The binder covers a patch where helices lie beside a strand and a loop on a putative quinol monooxygenase from Clostridiaceae. This surface mixes aromatic and aliphatic side chains with polar and charged ones. All structures and binding outcomes here are computed predictions, with no measured affinities behind them.

Target sequence: MLTVVAKAIVKEEKIEEFKKYADEIIKETRKEEGNISYNLYEDSKNSNILTFIEFWRSEEDLQKHFNSKHFKEILPKMGELQKSETEINIYKEIR

Starting binder, a nanobody: EVQLVESGGGVVQPGGSLRLSCAASGFDFILYAMYWYRQAAGIERELIASINNSGDAEYVDSVKGRFTISRDNSENTMYLQMNSLRAEDTGLYYCARGPRFSGGFRRRSDKANKYWGQGTLVTVSS

Computed backbone of the complex, before any changes:
């Protein structure tokens, strides 16, 4: 099982548009068999810092996600709304 | 520590095949594009194939249709299947780590070419 933490710093005037695209990708991603959970969080102090925390069954399933239509179509649109590249870190549970 | 280790080189006759491997460690392989370069005698290294984090491959014209790049993210390994080898394919083959997946953000200044393996030698001769 993999945990993915994907932190985005979003342009302040684009936060609501980013959330609308996030709703779309969340809906489609949760349909993927290998997706255990896929949720968006707001930083408690900075409303323009939005973070996906994701649980995936395997690396193979995460790769299928990267190749999915919804990932390839929606991610670039969300990226245009960000101030910088997404900070992505991958973890395995050890306790 | 980022490490890239190429293997699979050797001596082969024209028309033959070889499969190169690039074993990667020290980074989240699944998040990175990966490249194959080659260096023939008296020539600068040239990019010949790339594969992004989604598995989409691109090739230079001189190898297109003969070489196939692939990746196995569960083994942190990239491959180059080389078919229909020619004398001009002789050279030292390097893998390189490409840019990190940016979450859809278009970044201009990503300089990923400074992480290289030691290379594996391919000799195509009678």
């Amino acid at each position: 099982m993999l945990t993915v933490v994907a932190k985005a710093i979003v342009k302040e005037e684009k936060i609501e548009e980013f959330k609308k695209y996030a709703d779309e990708i969340i809906k489609e991603t949760r349909k993927e068999e290998g997706n255990i959970s896929y949720n968006l969080y707001e930083d408690s102090k900075n409303s323009n810092i939005l973070t996906f925390i994701e649980f995936w069954r395997s690396e193979e399933d995460l790769q299928k996600h990267f190749n999915s239509k919804h990932f390839k179509e929606i991610l670039p649109k969300m990226g245009e709304l960000q101030k910088s590249e997404t900070e992505i870190n991958i973890y395995k549970e050890i306790r | 520590e980022v490490q890239l280790v190429e293997s699979g080189g050797g001596v082969v006759q024209p028309g033959g095949s070889l499969r190169l491997s690039c074993a990667a460690s020290g980074f989240d392989f699944i998040l990175y594009a990966m490249y194959w370069y080659r260096q023939a005698a008296g020539i600068e290294r040239e990019l010949i194939a790339s594969i992004n984090n989604s598995g989409d491959a691109e090739y230079v014209d001189s190898v297109k249709g003969r070489f196939t790049i692939s990746r196995d993210n569960s083994e942190n390994t990239m491959y180059l299947q080389m078919n229909s080898l020619r004398a001009e394919d002789t050279g030292l083959y390097y893998c390189a780590r490409g840019p990190r997946f940016s979450g859809g953000f278009r970044r201009r200044s990503d300089k990923a070419n400074k992480y290289w393996g030691q290379g594996t030698l391919v000799t195509v001769s009678s």

Residues are numbered sequentially along each chain, not by an antibody scheme. The binder's CDR1 loop lies against target L62, Q63, F66, I88 and I90. CDR2 makes polar contacts with target Q63, F66 and K72, while CDR3 reaches from target F71 and L75 to the stretch between Q82 and I88. Each variant is built on and compared with the current lead, initially the starting binder.

## Variant 1: N53->G

Binder N53, in CDR2, hydrogen-bonds through its backbone to target Q63. In the prediction, N53->G appears to compromise binding, and it is dropped. No reliable pose emerges. Glycine could still make a backbone bond, so the cost may lie in lost side-chain bulk or a looser loop.

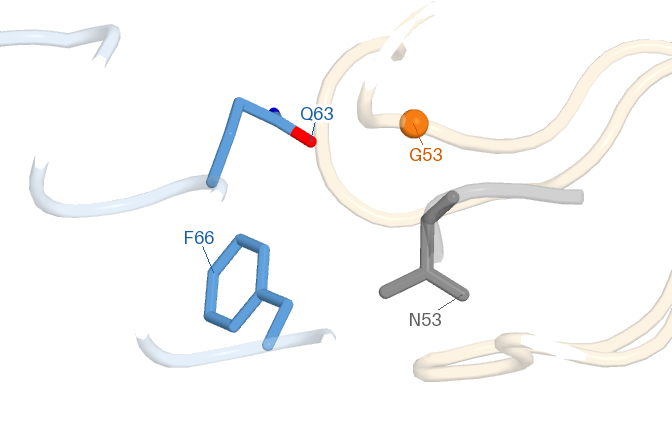
N53->G beside target Q63 and F66, with the old side chain gray, the new residue orange and target residues blue. In every panel, a dashed line is a polar contact in that particular model; the text follows the consensus of the predictions, so the two can differ.

## Variant 2: F105->V

Binder F105, in CDR3, rests along target Q82, K83, S84 and E85. Following F105->V, the binder is expected to bind less tightly, so F105 stays. The variant cannot be placed with confidence. Valine probably covers too little of the stretch that the ring spans.

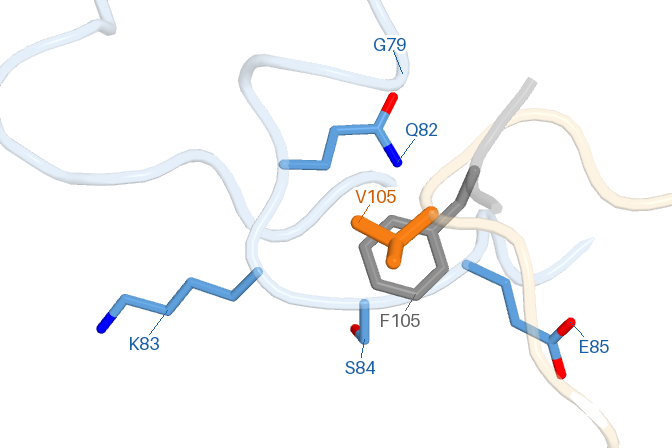
F105->V with target G79 and Q82 through E85.

## Variant 3: I30->M and L31->F

In CDR1, I30 contacts target L62, Q63 and F66, while L31 contacts target F66, I88 and I90. The predicted call on I30->M with L31->F is greatly reduced binding, and neither is kept. The binding geometry is uncertain. Both replacements are hydrophobic, which suggests a problem of shape, though their effects cannot be separated.

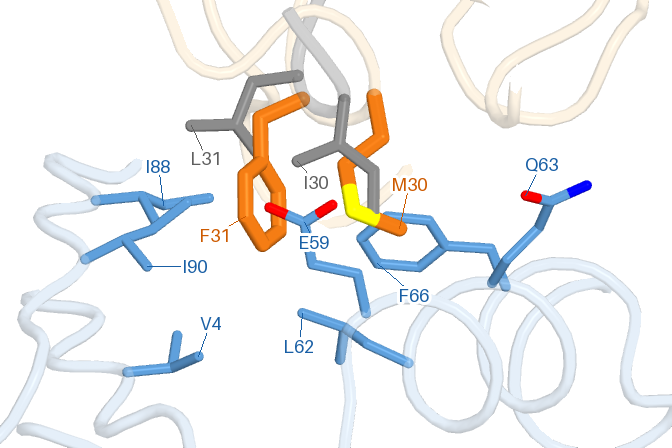
I30->M and L31->F among target L62, Q63, F66, I88 and I90.

## Variant 4: L31->K and G55->I

Binder L31 sits against target F66, I88 and I90, and G55 in CDR2 only grazes target Q63. With L31->K and G55->I, predicted binding goes down sharply, and the current lead stands. There is no dependable pose. Burying lysine's charge among nonpolar residues is a plausible cost, but bulk at position 55 may also contribute.

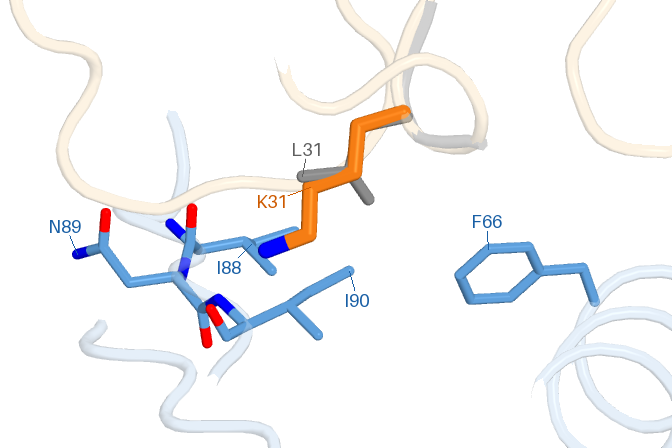
L31->K laid onto the earlier design's pose, near target F66, I88, N89 and I90.

## Variant 5: P99->R

Binder P99, in CDR3, has no lasting contact with the target. Modelled binding under P99->R is improved, and this variant becomes the current lead. The arginine makes no stable contact here either, so the contacts do not explain the gain. Removing proline's backbone constraint may help the loop settle.

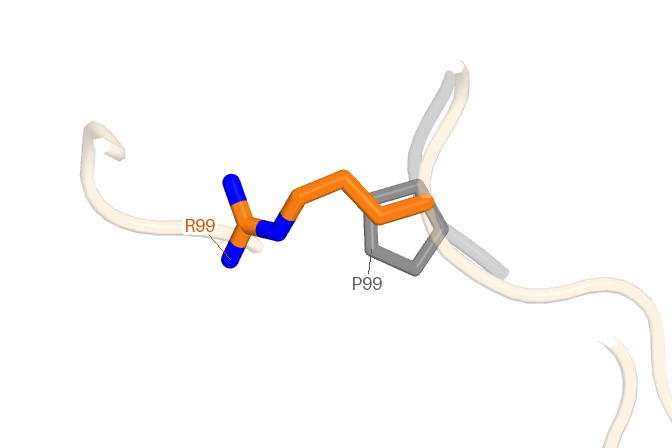
P99->R, with no target residue close enough to be drawn.

## Variant 6: F101->M and G104->S

In CDR3, F101 nestles against target F71, L75 and I88, while G104 brushes target L75, P76 and G79. By computation, F101->M with G104->S appears to compromise binding severely, and the pair is discarded. No trustworthy pose results. Flexible methionine may replace the flat ring poorly, or the loop may need glycine at 104.

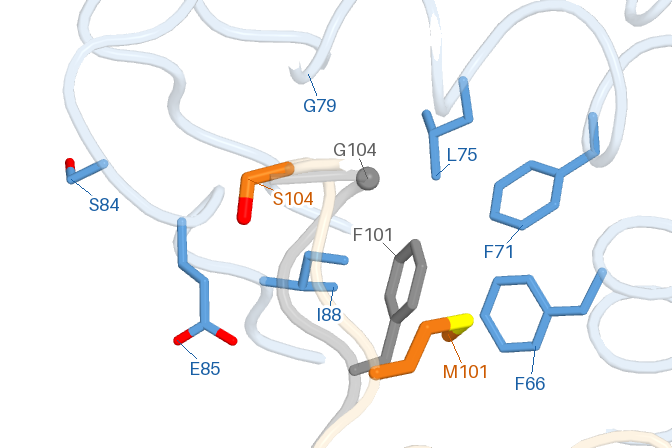
F101->M and G104->S near target F71, L75, G79 and I88.

## Variant 7: G103->L

Binder G103, in CDR3, makes only glancing contact with target L75, G79, Q82, T86 and I88. After G103->L, the binder is predicted to bind far less tightly, and the current lead is unchanged. Its placement is unresolved. In this sequence background, the loop may be unable to position a large side chain well.

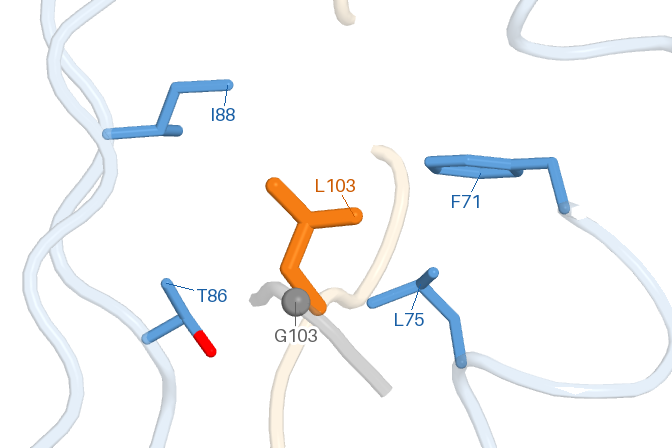
G103->L with target F71, L75, T86 and I88.

## Variant 8: G104->F and F105->G

Consider G104->F with F105->G, which moves the binder's ring one position earlier. G104 skims target L75, P76 and G79, and F105 covers target Q82 through E85. The predicted call is reduced binding, so neither carries forward.

The new F104 lies against target L75 and T86, and its backbone hydrogen-bonds to T86 and to the backbone of G79. Binder G105 keeps only faint contacts. The gains apparently fail to repay the loss of the original ring.

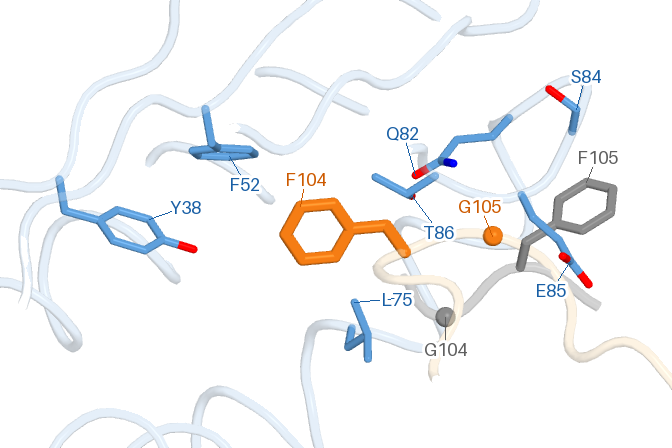
G104->F and F105->G near target L75, Q82, S84, E85 and T86.

## Variant 9: R100->G and G104->Q

Binder R100, in CDR3, hydrogen-bonds to the backbone of target I88, and binder G104 lightly meets target L75, P76 and G79. With R100->G and G104->Q, computed binding falls steeply, and both are dropped. No convincing pose is found. Losing arginine's bond to the strand and crowding position 104 are both possible causes.

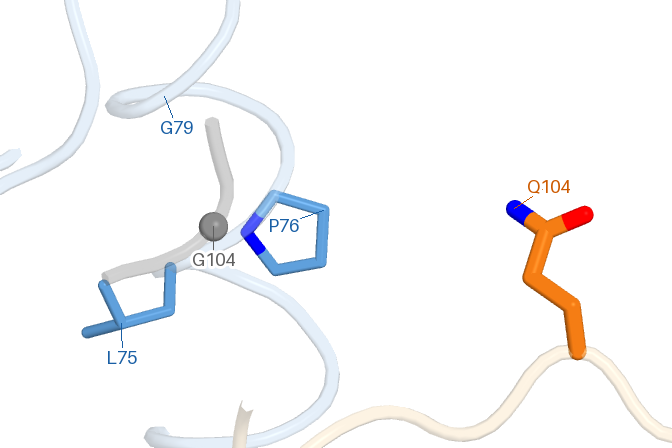
G104->Q laid onto the earlier design's pose, beside target L75, P76 and G79.

## Variant 10: D56->Q

Binder D56, in CDR2, forms a salt bridge with target K72. Predicted binding under D56->Q is impaired, so aspartate stays. Glutamine scarcely reaches K72, and the lost charge pair is the likely cost. Nearby, binder S54 gains contact with target N67 but loses its bond to the F66 backbone, and binder S102 loses a backbone hydrogen bond to target T86.

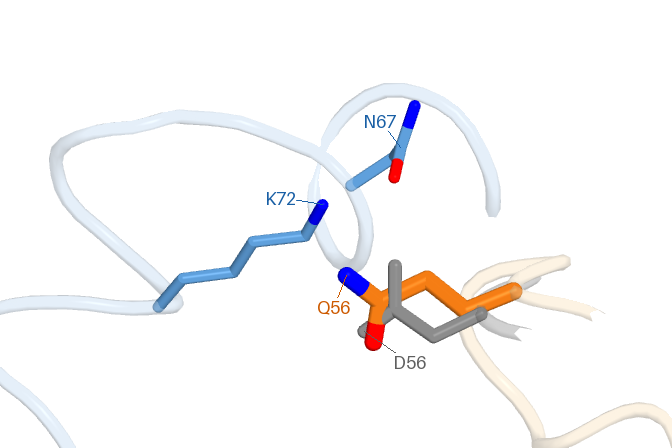
D56->Q with target N67 and K72.

## Variant 11: S102->T and G103->Y

In CDR3, S102 touches target E85 and hydrogen-bonds through its backbone to target T86. Binder G103 grazes target L75, G79, Q82, T86 and I88. As modelled, S102->T with G103->Y appears to weaken binding, and the pair is set aside.

The tyrosine contacts target A6, F71, L75, T86 and I88 and hydrogen-bonds to target E54. However, T102 keeps only the E85 contact, binder F101 leaves target I88, and binder S54 loses a backbone bond to target Q63. A well-connected new residue may not compensate for disruption around it.

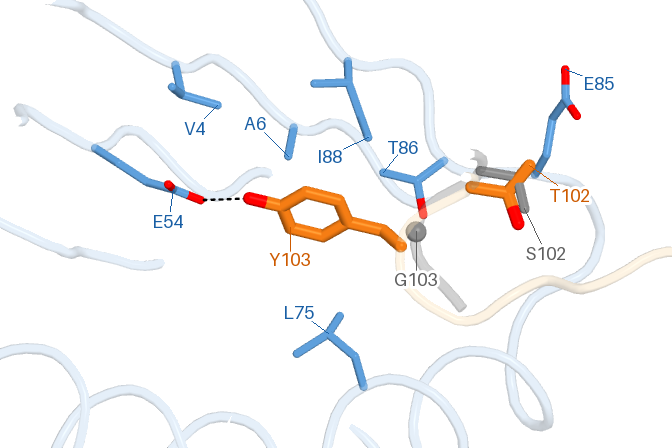
S102->T and G103->Y among target A6, E54, L75, E85, T86 and I88.

## Variant 12: L31->I

Binder L31 fits against target F66, I88 and I90. Following L31->I, the binder is expected to hold the target far less tightly, and leucine is retained. No reliable geometry emerges. These side chains are isomers, so the site probably discriminates by shape, with branching next to the backbone fitting poorly.

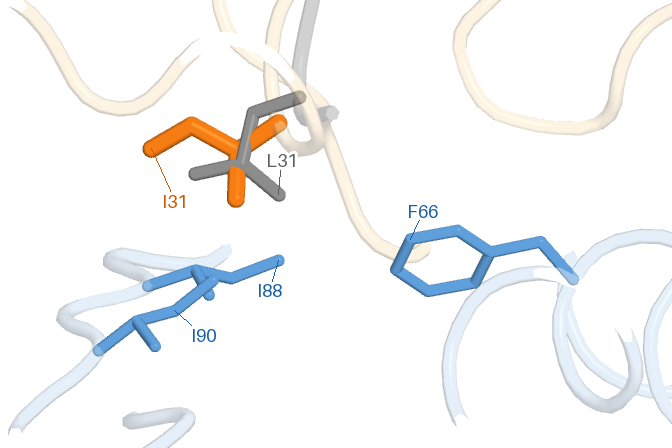
L31->I with target F66, I88 and I90.

## Variant 13: F105->N

Binder F105 spans target Q82 through E85. For F105->N, the predicted call is much reduced binding, and the substitution is rejected. The pose is uncertain. Together with the valine and glycine variants, this suggests that a broad nonpolar face suits this position in the current lead.

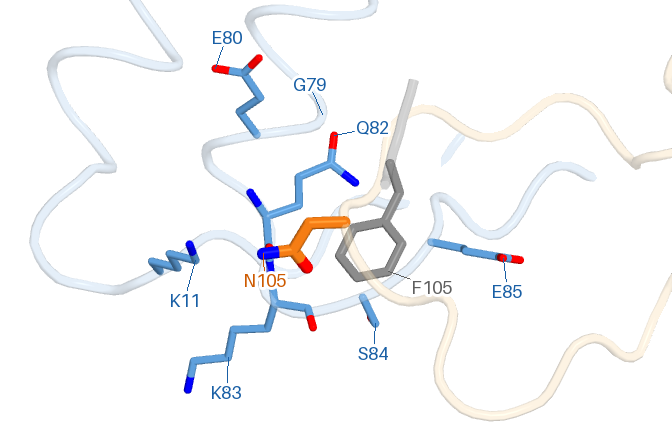
F105->N near target G79, E80 and Q82 through E85.

## Variant 14: N53->I

Binder N53 contributes a backbone hydrogen bond to target Q63. With N53->I, predicted binding goes up, and I53 joins R99 in the current lead. Isoleucine presses against target F66 and F71, while the backbone bonds from binder positions 53 and 54 to Q63 disappear. Covering those rings likely outweighs the lost bonds, a benefit glycine cannot offer.

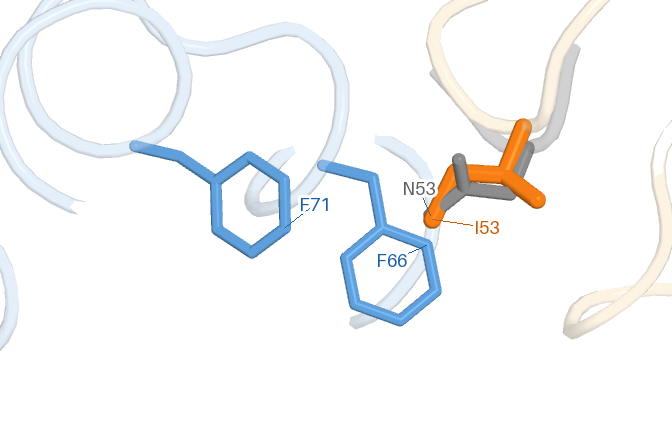
N53->I with target F66 and F71.

## Variant 15: I30->V and R107->Y

Binder I30 now touches target E59, L62, Q63 and F66, and R107 in CDR3 forms a salt bridge with target E85. Computed binding under I30->V and R107->Y is heavily impaired, so neither is adopted. The complex has no dependable pose. Reduced packing, the missing charge or both could be responsible.

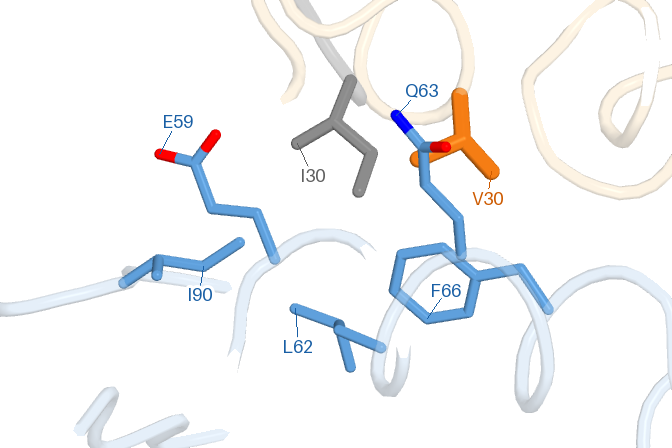
I30->V with target E59, L62, Q63, F66 and I90.

## Variant 16: L31->F and G103->A

Binder L31 contacts target F66 and I90, while binder G103 skims target L75, G79, Q82, T86 and I88. In the prediction, L31->F with G103->A appears to compromise binding badly, and the current lead holds. No clear placement results. Every replacement of L31 so far accompanies a large loss, making phenylalanine a suspect, but alanine's part is unknown.

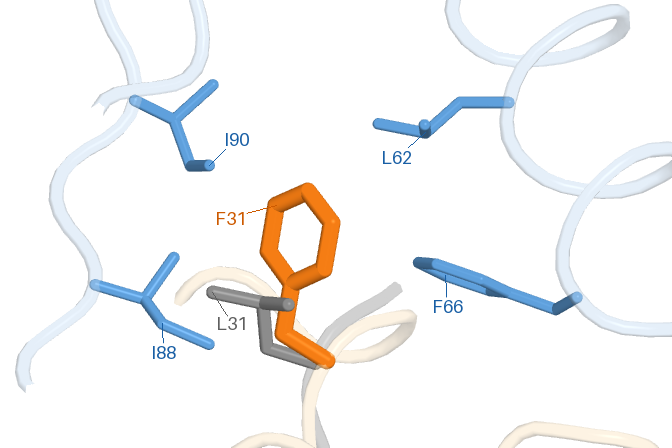
L31->F with target L62, F66, I88 and I90.

## Variant 17: F101->M and G104->F

Binder F101 rests on target F71, L75 and I88, and binder G104 brushes target L75, P76 and G79. After F101->M and G104->F, the binder is predicted to bind much less tightly, and both are discarded.

The pose shifts. M101 retains only target I88, F104 meets target P76, and binder S102 loses its hold on target E85 and T86. Weaker anchoring on the helix and added bulk at 104 may both displace the loop.

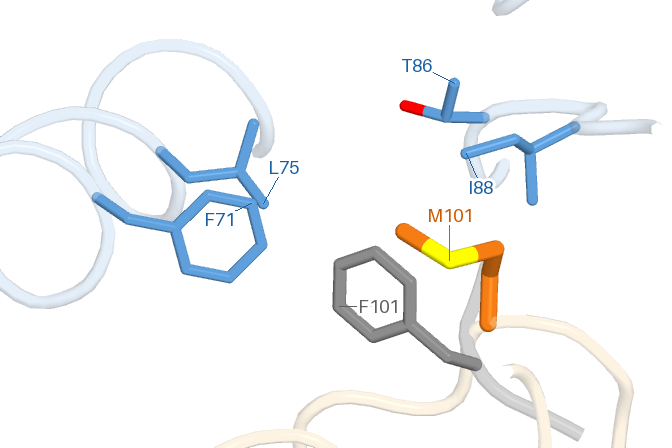
F101->M with target F71, L75, T86 and I88.

## Variant 18: A57->T and G103->L

Binder A57, in CDR2, has no persistent target contact, and binder G103 only grazes target L75, G79, Q82, T86 and I88. The predicted call on A57->T with G103->L is greatly enhanced binding, and both enter the current lead.

T57 makes no stable contact, but L103 lies against target K72, L75 and P76. Binder F101 gains target F66 and T86, while binder S102 gives up its E85 contact and its hydrogen bonds to T86. CDR3 seems to trade polar bonds for hydrophobic packing.

Recall that G103->L alone fares very poorly in variant 7. The present sequence differs from that one by I53 and T57, and either or both may let leucine settle productively. The gain therefore cannot be assigned to one substitution.

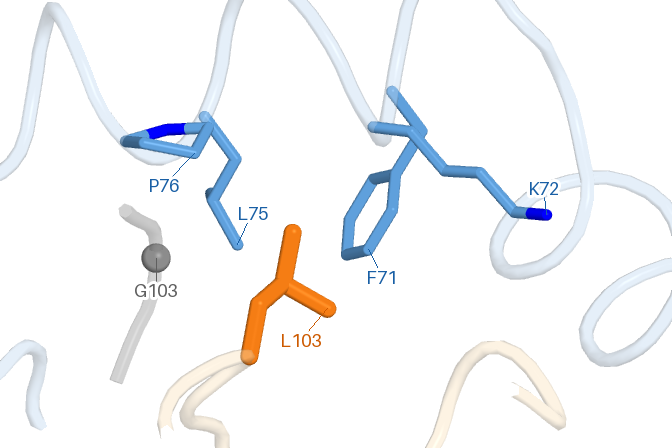
G103->L with the old binder laid onto the new pose, beside target F71, K72, L75 and P76.

## Variant 19: I30->Q

Binder I30 sits against target E59, L62, Q63 and F66. With I30->Q, modelled binding drops sharply, so isoleucine remains. The variant has no reliable pose. A polar amide is probably a poor partner for the target's nonpolar L62 and F66.

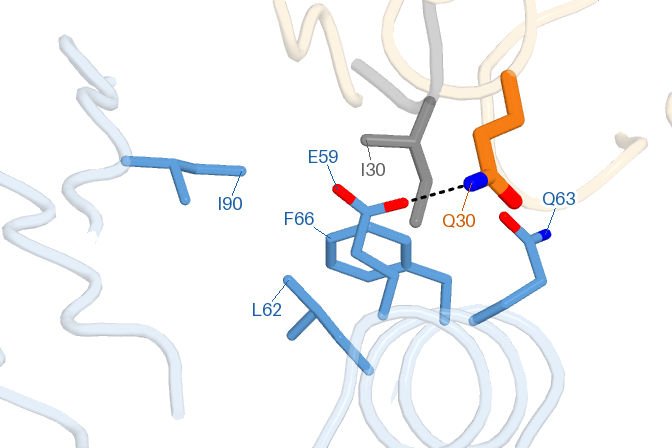
I30->Q with target E59, L62, Q63, F66 and I90.

## What this target wants from a binder

The best design overall is variant 18, which carries N53->I, A57->T, P99->R and G103->L and is predicted to bind far better than the start.

Final sequence: EVQLVESGGGVVQPGGSLRLSCAASGFDFILYAMYWYRQAAGIERELIASINISGDTEYVDSVKGRFTISRDNSENTMYLQMNSLRAEDTGLYYCARGRRFSLGFRRRSDKANKYWGQGTLVTVSS

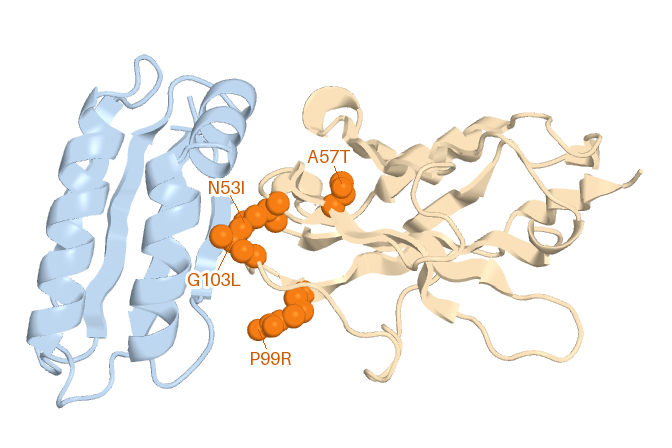
The whole final complex, with the target pale blue, the binder pale orange and side chains that differ from the start as orange spheres.

The final interface is modelled with confidence, and the predictions favor closely fitted hydrophobic side chains at its center. Binder I30 covers target L62 and F66, L31 joins target F66 to I88 and I90, and I53 covers target F66 and F71. The ring of binder F101 links the target's helical F66, F71 and L75 to T86 and I88. Binder L103 extends this patch to target K72 and P76, but is favored only in the design that also has I53 and T57.

Around that center, the predictions favor complementary polar groups. Binder D56 pairs with target K72, and binder S54 and R100 hydrogen-bond to the target backbone at F66 and I88, respectively. Arginine is preferred to proline at binder position 99, and in the final complex it forms a salt bridge with target E85.

The predictions disfavor a polar residue at binder position 30, even a subtle change of shape at 31, glycine at 53 and loss of the charge at 56. Replacing F101 or G104 also fares poorly, though these are tested only in paired substitutions. Smaller residues at 105 lower predicted binding in earlier leads, so phenylalanine remains the cautious choice there, even though it is not among the final design's main contacts.